User: What chemical problem does a binder face on this DRBM domain-containing protein from Polyporales? My starting design is an antibody Fv.

Target: MTRYAVELNNYLQRQGQLHALHWGEEHIGPAGKKEWKVTCNINGEVKGVGISAQKGAAKDLAAKEAMANLGLTIG

Starting Fv: VH: EVQLVQSGAEVKKPGSSVKVSCKASGGTFRYASFSWVRQAPGQGLEWMGAILLLIDSINYAQKFQGRVTITADESTSTAYMELSSLRSEDTAVYYCARLDFGEDMRDYWGQGTLVTVSS VL: NFMLTQPHSVSESPGKTVTISCTRSSGSFEDGPVQWYQQRPGSAPTTVIYENSKRASGVPDRFSGSIDSSSNSASLTISGLKTEDEADYYCQSYDISTSSSIFGGGTKLTVL

Co-folded model of the target and the binder:
Amino acid sequence: MTRYAVELNNYLQRQGQLHALHWGEEHIGPAGKKEWKVTCNINGEVKGVGISAQKGAAKDLAAKEAMANLGLTIG
Amino acid sequence: EVQLVQSGAEVKKPGSSVKVSCKASGGTFRYASFSWVRQAPGQGLEWMGAILLLIDSINYAQKFQGRVTITADESTSTAYMELSSLRSEDTAVYYCARLDFGEDMRDYWGQGTLVTVSS
Amino acid sequence: NFMLTQPHSVSESPGKTVTISCTRSSGSFEDGPVQWYQQRPGSAPTTVIYENSKRASGVPDRFSGSIDSSSNSASLTISGLKTEDEADYYCQSYDISTSSSIFGGGTKLTVL
Repeated sequence: MTRYAVELNNYLQRQGQLHALHWGEEHIGPAGKKEWKVTCNINGEVKGVGISAQKGAAKDLAAKEAMANLGLTIG
Repeated sequence: EVQLVQSGAEVKKPGSSVKVSCKASGGTFRYASFSWVRQAPGQGLEWMGAILLLIDSINYAQKFQGRVTITADESTSTAYMELSSLRSEDTAVYYCARLDFGEDMRDYWGQGTLVTVSS
Repeated sequence: NFMLTQPHSVSESPGKTVTISCTRSSGSFEDGPVQWYQQRPGSAPTTVIYENSKRASGVPDRFSGSIDSSSNSASLTISGLKTEDEADYYCQSYDISTSSSIFGGGTKLTVL
């Protein structure tokens, strides 16, 4: 569910760089149809965006996109 | 395979500076993160700081802030750590370490560089 | 910063099981997973366990890691001890408040 978010967090933590990672979270859309928009920010730049009914899923989508943007490979 | 080869041992006077190099071969240098860890004789490991080239991010341990500078030169595939205002308690083996991202989470360590600070 | 406290030394006989503890003084290992490093004499350290319980590539399955949240401690367990396991072992975790990597003081394992 949050595989990519955890892996990105732990990667940066082991590199001593977790301070570079910030999550933006916003509940968007009309009443009864709200979704989570999560942004993965690295050094103040948005590197991934995820949208889902569940916050954890949105966060993981944002992390997956950020990792792809950075050229990180998950085996 | 990634290999890290560090510069040779150094003997320094108190108040001077030392710059240790860590030359990487193999892998892709742009994706490298280099951590610097030291170990005084008979003592444990102490983290000094790290650089992650992919995002141009550097972080230093608070204890060394103001005395340590970590840099990297992509053209020579070499990371550097410079420690200034040396004191006798800075006598240690200095290691560079690189973490590979992936399923096997391999780490690679240089052979260590002994820096001796004596008057 | 928090501290990671390890016993100074442990010893056990070949074929037996040893557990090395690592107690965190404040905060939780949920916020900063523990890594375990092995350092043989004269050598650089290597990772044996990362992210609390995952074995690094090439590490035998007789090495295992665990967390006890109630005591805020981590454990490295080595079963079927071999003389080649004789080394110093360090736990390490991340301090979010200072963005720093913190090592425990290390434990000397002697296999008698």

Advisor: The largely helical site mixes polar and hydrophobic side chains, so a binder must cover greasy surface while replacing the hydrogen bonds that buried polar groups made with water. Every structure and binding outcome here is computed rather than measured. Numbering runs sequentially along each chain, and binder residues are marked VH or VL.

User: Does VH Ser33Gly disrupt association with the target?

Advisor: No, predicted association improves greatly, and this mutant becomes the baseline. The starting design has no reliable pose, whereas this one settles with VH Gly33, in CDR-H1, just brushing target Gln15. Removing the side chain may allow a closer approach.

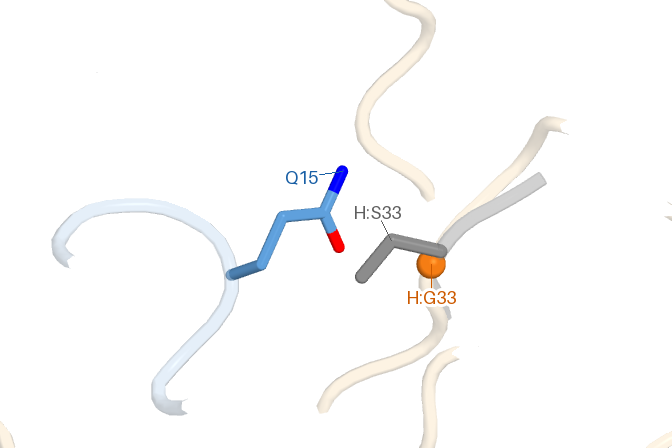
VH Ser33Gly beside target Gln15, with the old side chain in gray, the new residue in orange and the target in blue. Throughout, dashed lines are the polar contacts of just the one model drawn; some don't hold up in repeat predictions, and the text doesn't count them.

User: Where does VH Ile55Leu with VL Tyr94Ile land relative to that baseline?

Advisor: Far below it in predicted binding. VH Ile55 in CDR-H2 rests against target Ile42 and Leu70 and makes a backbone hydrogen bond to Asn43; leucine only skims that area. VL Tyr94 in CDR-L3 covers target Gln13, Gly16 and Leu18, while isoleucine keeps only Gly16. The pose also shifts, and either mutation could be responsible.

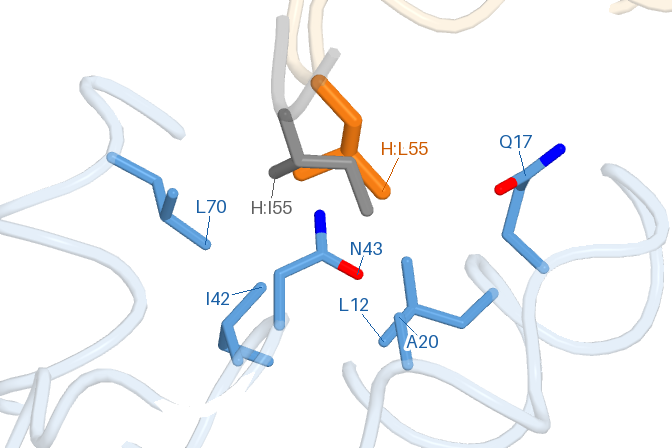
VH Ile55Leu near target Ile42, Asn43 and Leu70.

User: True or false: VH Leu52His with VL Tyr94Thr binds less tightly than the baseline.

Advisor: True, and by a large predicted margin. VH Leu52 in CDR-H2 lies against target Tyr11, Gln15 and Gln17, but the mutant finds no convincing pose. Both replacements plausibly sacrifice nonpolar contact.

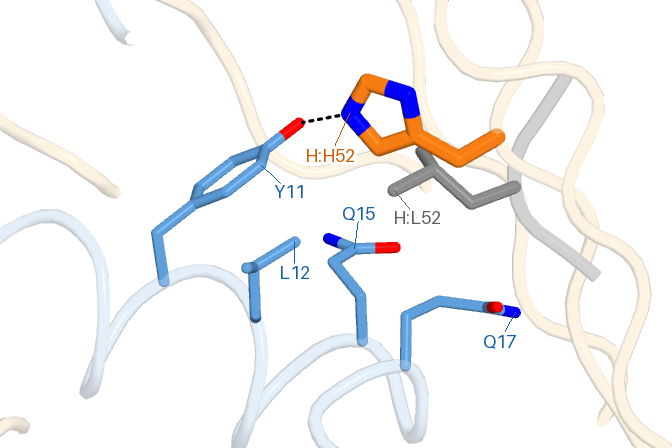
VH Leu52His among target Tyr11, Leu12, Gln15 and Gln17.

User: Following VH Tyr31Arg and VH Gly33Asn, how does the binder compare?

Advisor: It is predicted to bind far worse. In the baseline, VH Tyr31 of CDR-H1 leans on target Gly71; the mutant cannot be placed reliably. Asparagine may crowd target Gln15, though the arginine's effect cannot be separated out.

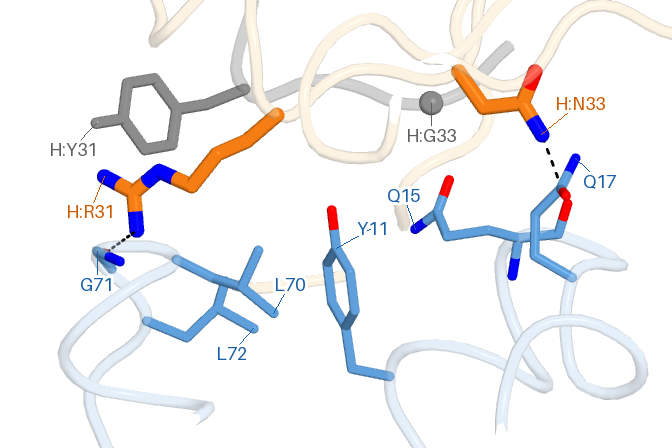
VH Tyr31Arg and Gly33Asn with target Tyr11, Gln15 and Gly71.

User: How does VH Leu52Tyr alone change affinity?

Advisor: It sharply lowers predicted affinity. No dependable pose remains, which suggests that the space beside target Tyr11, Gln15 and Gln17 suits a branched aliphatic side chain better than a ring. That fits the histidine mutant too.

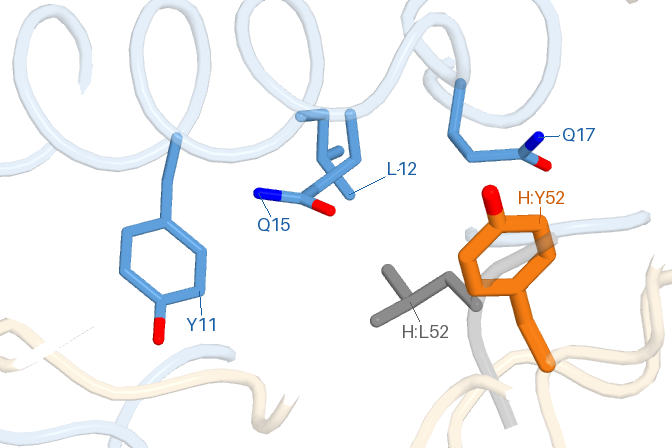
VH Leu52Tyr among target Tyr11, Leu12, Gln15 and Gln17.

User: Would VH Gly33Leu with VH Ser57Asn outcompete the baseline?

Advisor: No, it is expected to lose heavily. VH Ser57 in CDR-H2 hydrogen-bonds to target Gln17 and His19, and the mutant has no clear pose. Asparagine may be too long for those bonds, leucine may be too bulky at VH 33, or both.

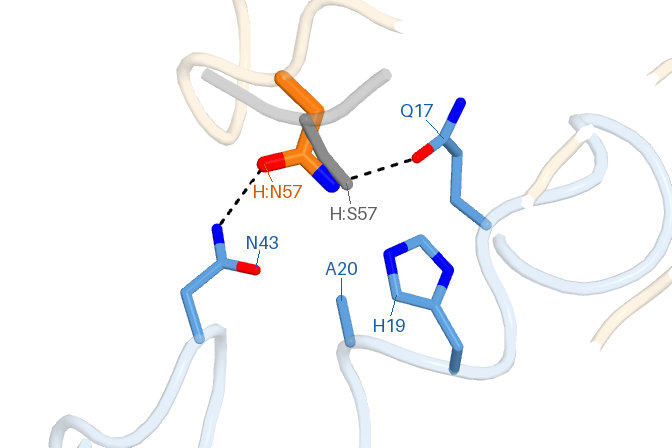
VH Ser57Asn near target Gln17 and His19.

User: Does VH Ile55Tyr disrupt association?

Advisor: Yes, severely, according to the prediction. Isoleucine's fit against target Ile42 and Leu70 gives way to an uncertain pose. Taken with the leucine mutant, this hints that the patch selects for shape as well as hydrophobicity.

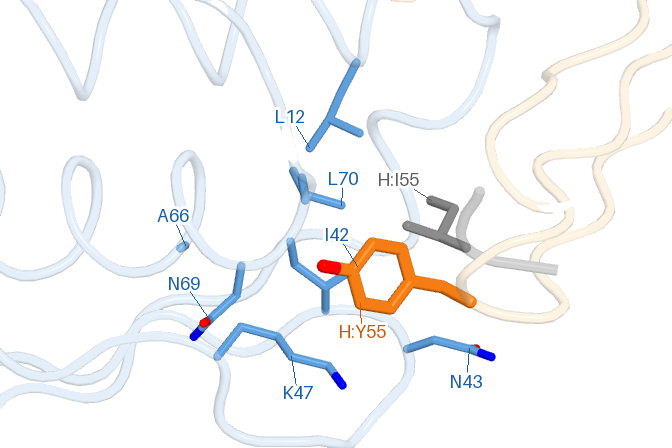
VH Ile55Tyr near target Ile42, Asn43 and Leu70.

User: Where does VH Glu103Pro with VL Ile96Ser land?

Advisor: Above the baseline in predicted binding, so both mutations are carried forward. VH 103, in CDR-H3, has no lasting target contact before or after, and VL 96, in CDR-L3, loosens its contact with target Leu18. The contacts do not explain the gain, though proline might stiffen its loop.

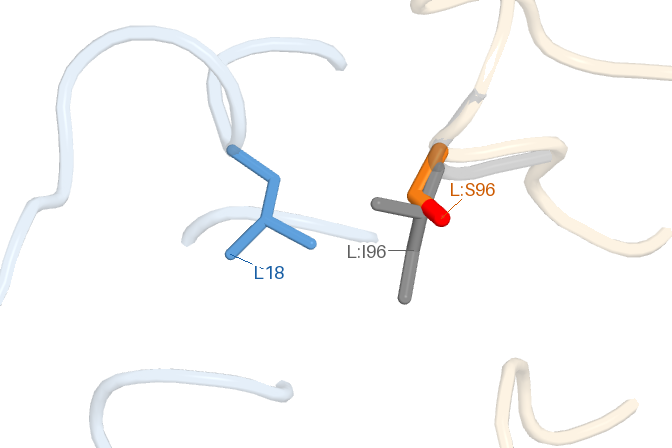
VL Ile96Ser beside target Leu18.

User: True or false: VH Asp107Met with VL Tyr94Leu binds less tightly than this new baseline.

Advisor: True, its computed binding is much weaker. VH 107, in CDR-H3, loses a faint contact with target Arg14, and VL Leu94 merely grazes the target. Despite new contacts elsewhere, CDR-H2 loses hydrogen bonds to target Gly16 and Gln17.

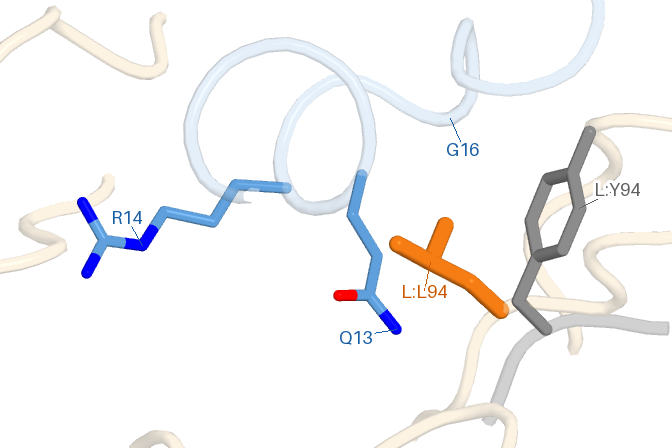
VL Tyr94Leu near target Gln13, Arg14 and Gly16, with the old binder laid onto the new pose.

User: How does binding compare after VH Phe101Leu and VL Tyr94Val?

Advisor: It is modelled as far worse. VH Phe101 in CDR-H3 nestles against target Tyr11, Met67 and Leu72, whereas leucine only brushes Arg14. VL Val94 retains just target Gln13. Both aromatic rings seem to span surfaces that the smaller residues cannot.

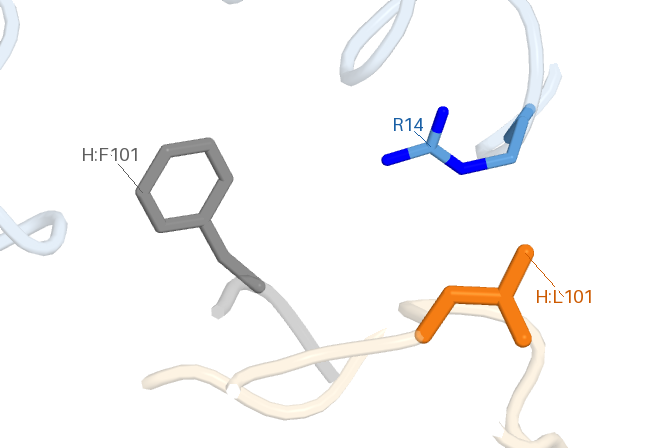
VH Phe101Leu near target Arg14, with the old binder superimposed on the new pose.

User: How do VH Tyr31Thr and VL Asp31Thr change affinity?

Advisor: They leave predicted affinity about the same, and the baseline stays. VH Thr31 replaces tyrosine's now glancing contacts with a backbone hydrogen bond to target Tyr11 and packing against Leu72. VL 31, in CDR-L1, keeps its backbone bond to target Gln13. Losing the bond from VH Met105 to target Arg14 may offset the gains.

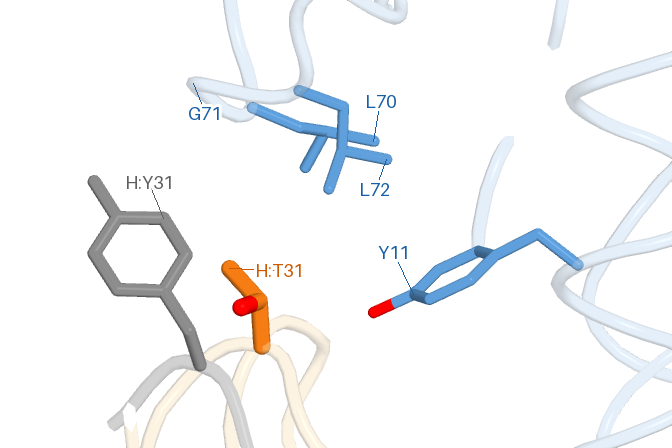
VH Tyr31Thr with target Tyr11, Leu70, Gly71 and Leu72.

User: Would VH Met105Gln with VL Gly32Ser outcompete the baseline?

Advisor: Plausibly not; they are predicted to be evenly matched, so neither mutation is kept. VH 105, in CDR-H3, gives up packing against target Tyr11 but retains its backbone bond to Arg14. VL Ser32 in CDR-L1 adds a hydrogen bond to target Gln13, perhaps compensating.

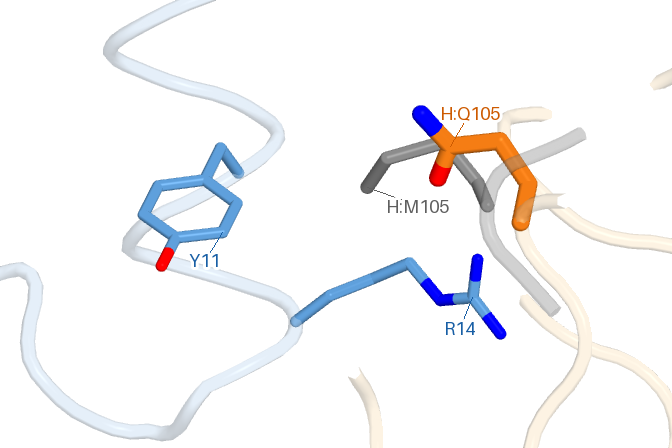
VH Met105Gln beside target Tyr11 and Arg14.

User: Do VH Leu54Glu and VH Asp56Glu disrupt association?

Advisor: Yes, predicted association weakens. In CDR-H2, VH Leu54 contacts target Leu70 and Leu72, while glutamate keeps only Leu70. VH 56 stays at the fringe of target Asn43. Charge beside a hydrophobic patch is a likely cost, although it is not tested alone.

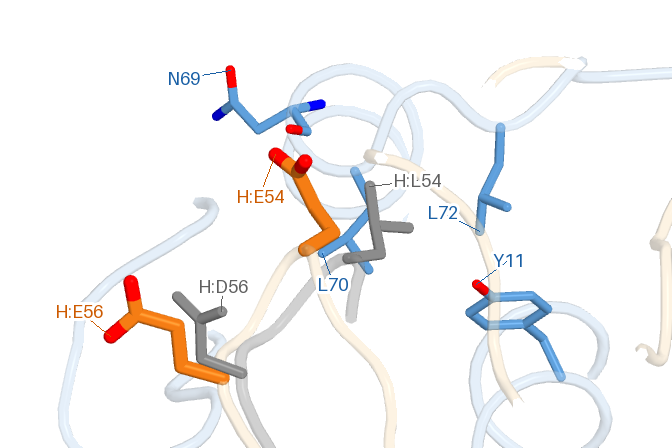
VH Leu54Glu and Asp56Glu with target Tyr11, Asn69, Leu70 and Leu72.

User: Where does VH Ala50Tyr land?

Advisor: Far below the baseline in predicted binding. This CDR-H2 alanine makes a backbone hydrogen bond to target Gln17. Tyrosine bonds to target Gln15 instead and adds packing, but VH Leu52 and Ser57 lose contacts with target Gln17, and VH Asn59 loses its bond to target Gly16. The ring apparently makes its contacts at its neighbours' expense.

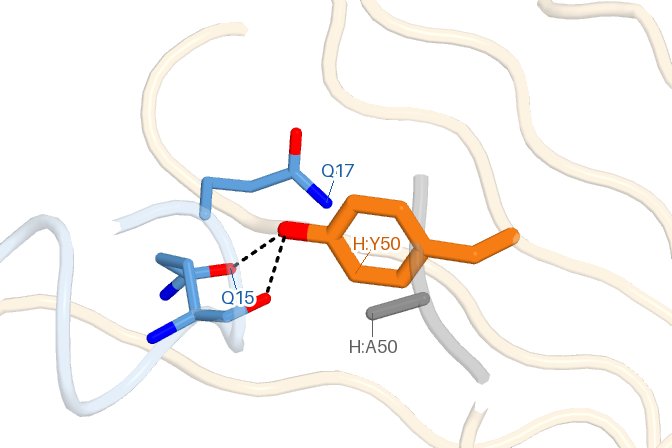
VH Ala50Tyr beside target Gln15 and Gln17.

User: True or false: VH Gly33Gln with VH Asp107Glu binds less tightly.

Advisor: True, far less tightly in the prediction. The original residues lightly touch target Gln15 and Arg14, respectively, and the mutant has no trustworthy pose. The glutamate may contribute, but every design with a side chain at VH 33 lacks a reliable pose, suggesting too little room.

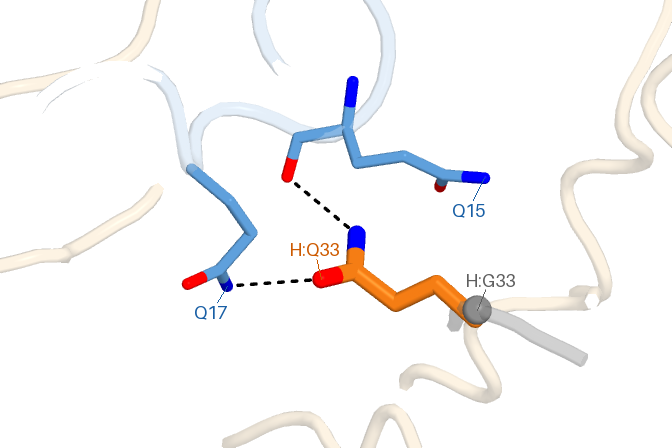
VH Gly33Gln beside target Gln15 and Gln17.

User: Following VH Tyr31Lys and VH Phe34Ile, how does the binder compare?

Advisor: It is expected to bind comparably, leaving the baseline unchanged. VH Lys31 gains hydrogen bonds to target Tyr11 and Gly71, while VH 34, also in CDR-H1, loses a slight contact with target Gln15. Backbone bonds to target Gln13, Arg14 and Gln17 disappear elsewhere, possibly cancelling the gains.

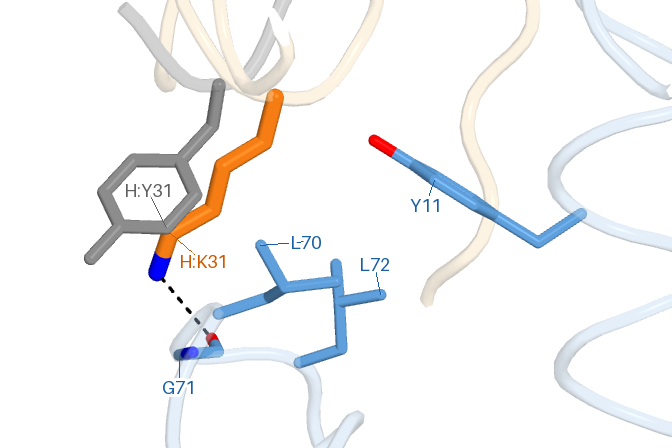
VH Tyr31Lys with target Tyr11, Leu70, Gly71 and Leu72.

User: How do VH Met105Gly and VL Ser99Asp change affinity?

Advisor: They raise predicted affinity, and both are kept. VH Gly105 loses packing against target Tyr11 but preserves the backbone bond to Arg14. VL Asp99 in CDR-L3 sits more firmly against target His19 than serine does, and framework VL Thr47 gains a hydrogen bond to target Arg14. Glycine may make room for the arginine, or aspartate may suit the histidine; neither is isolated.

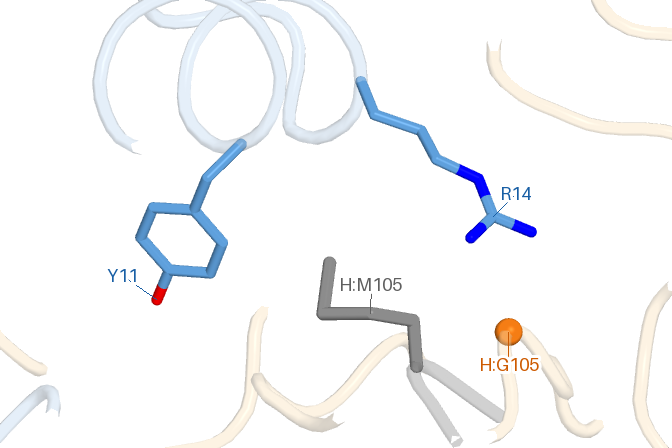
VH Met105Gly beside target Tyr11 and Arg14.

User: Which design ranks best overall?

Advisor: The one combining VH Ser33Gly, Glu103Pro and Met105Gly with VL Ile96Ser and Ser99Asp. It has a confidently modelled interface and far better predicted binding than the start.

Final Fv: VH: EVQLVQSGAEVKKPGSSVKVSCKASGGTFRYAGFSWVRQAPGQGLEWMGAILLLIDSINYAQKFQGRVTITADESTSTAYMELSSLRSEDTAVYYCARLDFGPDGRDYWGQGTLVTVSS VL: NFMLTQPHSVSESPGKTVTISCTRSSGSFEDGPVQWYQQRPGSAPTTVIYENSKRASGVPDRFSGSIDSSSNSASLTISGLKTEDEADYYCQSYDSSTDSSIFGGGTKLTVL

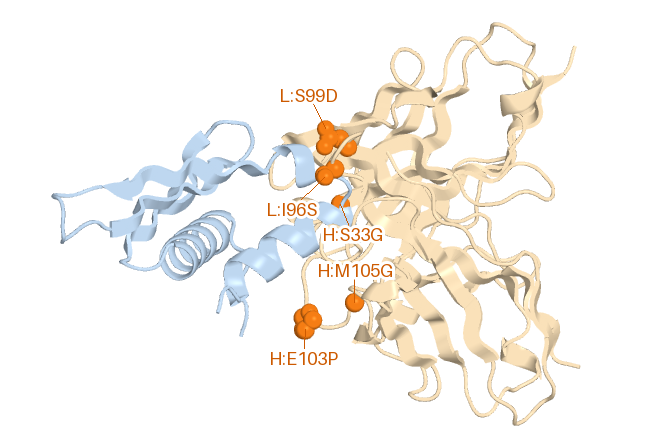
The final complex, with the target pale blue, the binder pale orange and side chains that differ from the start as orange spheres.

User: What does this target want from a binder?

Advisor: The predictions favor well-fitted hydrophobic side chains around a hydrogen-bonded centre. Aliphatic VH Leu52, Leu54 and Ile55 cover target Tyr11, Ile42, Leu70 and Leu72. Aromatics appear preferable at VH 101, against target Tyr11, Met67 and Leu72, and at VL 94, against target Gln13, Gly16 and Leu18, though that evidence comes from paired mutations.

At the centre, they favor small residues: glycine at VH 33, with VH Ala50 and Ser57 bonding to target Gln17. VH Asn59, Leu99 and Gly105 and VL Asp31 extend the hydrogen bonding across target Gln13 to Gly16. VH 31 and VH 105 tolerate varied side chains.

The predictions argue against any side chain at VH 33, rings at VH 50, 52 or 55, and probably negative charge at VH 54. They also discourage adding contacts that displace CDR-H2 from target Gly16 and Gln17.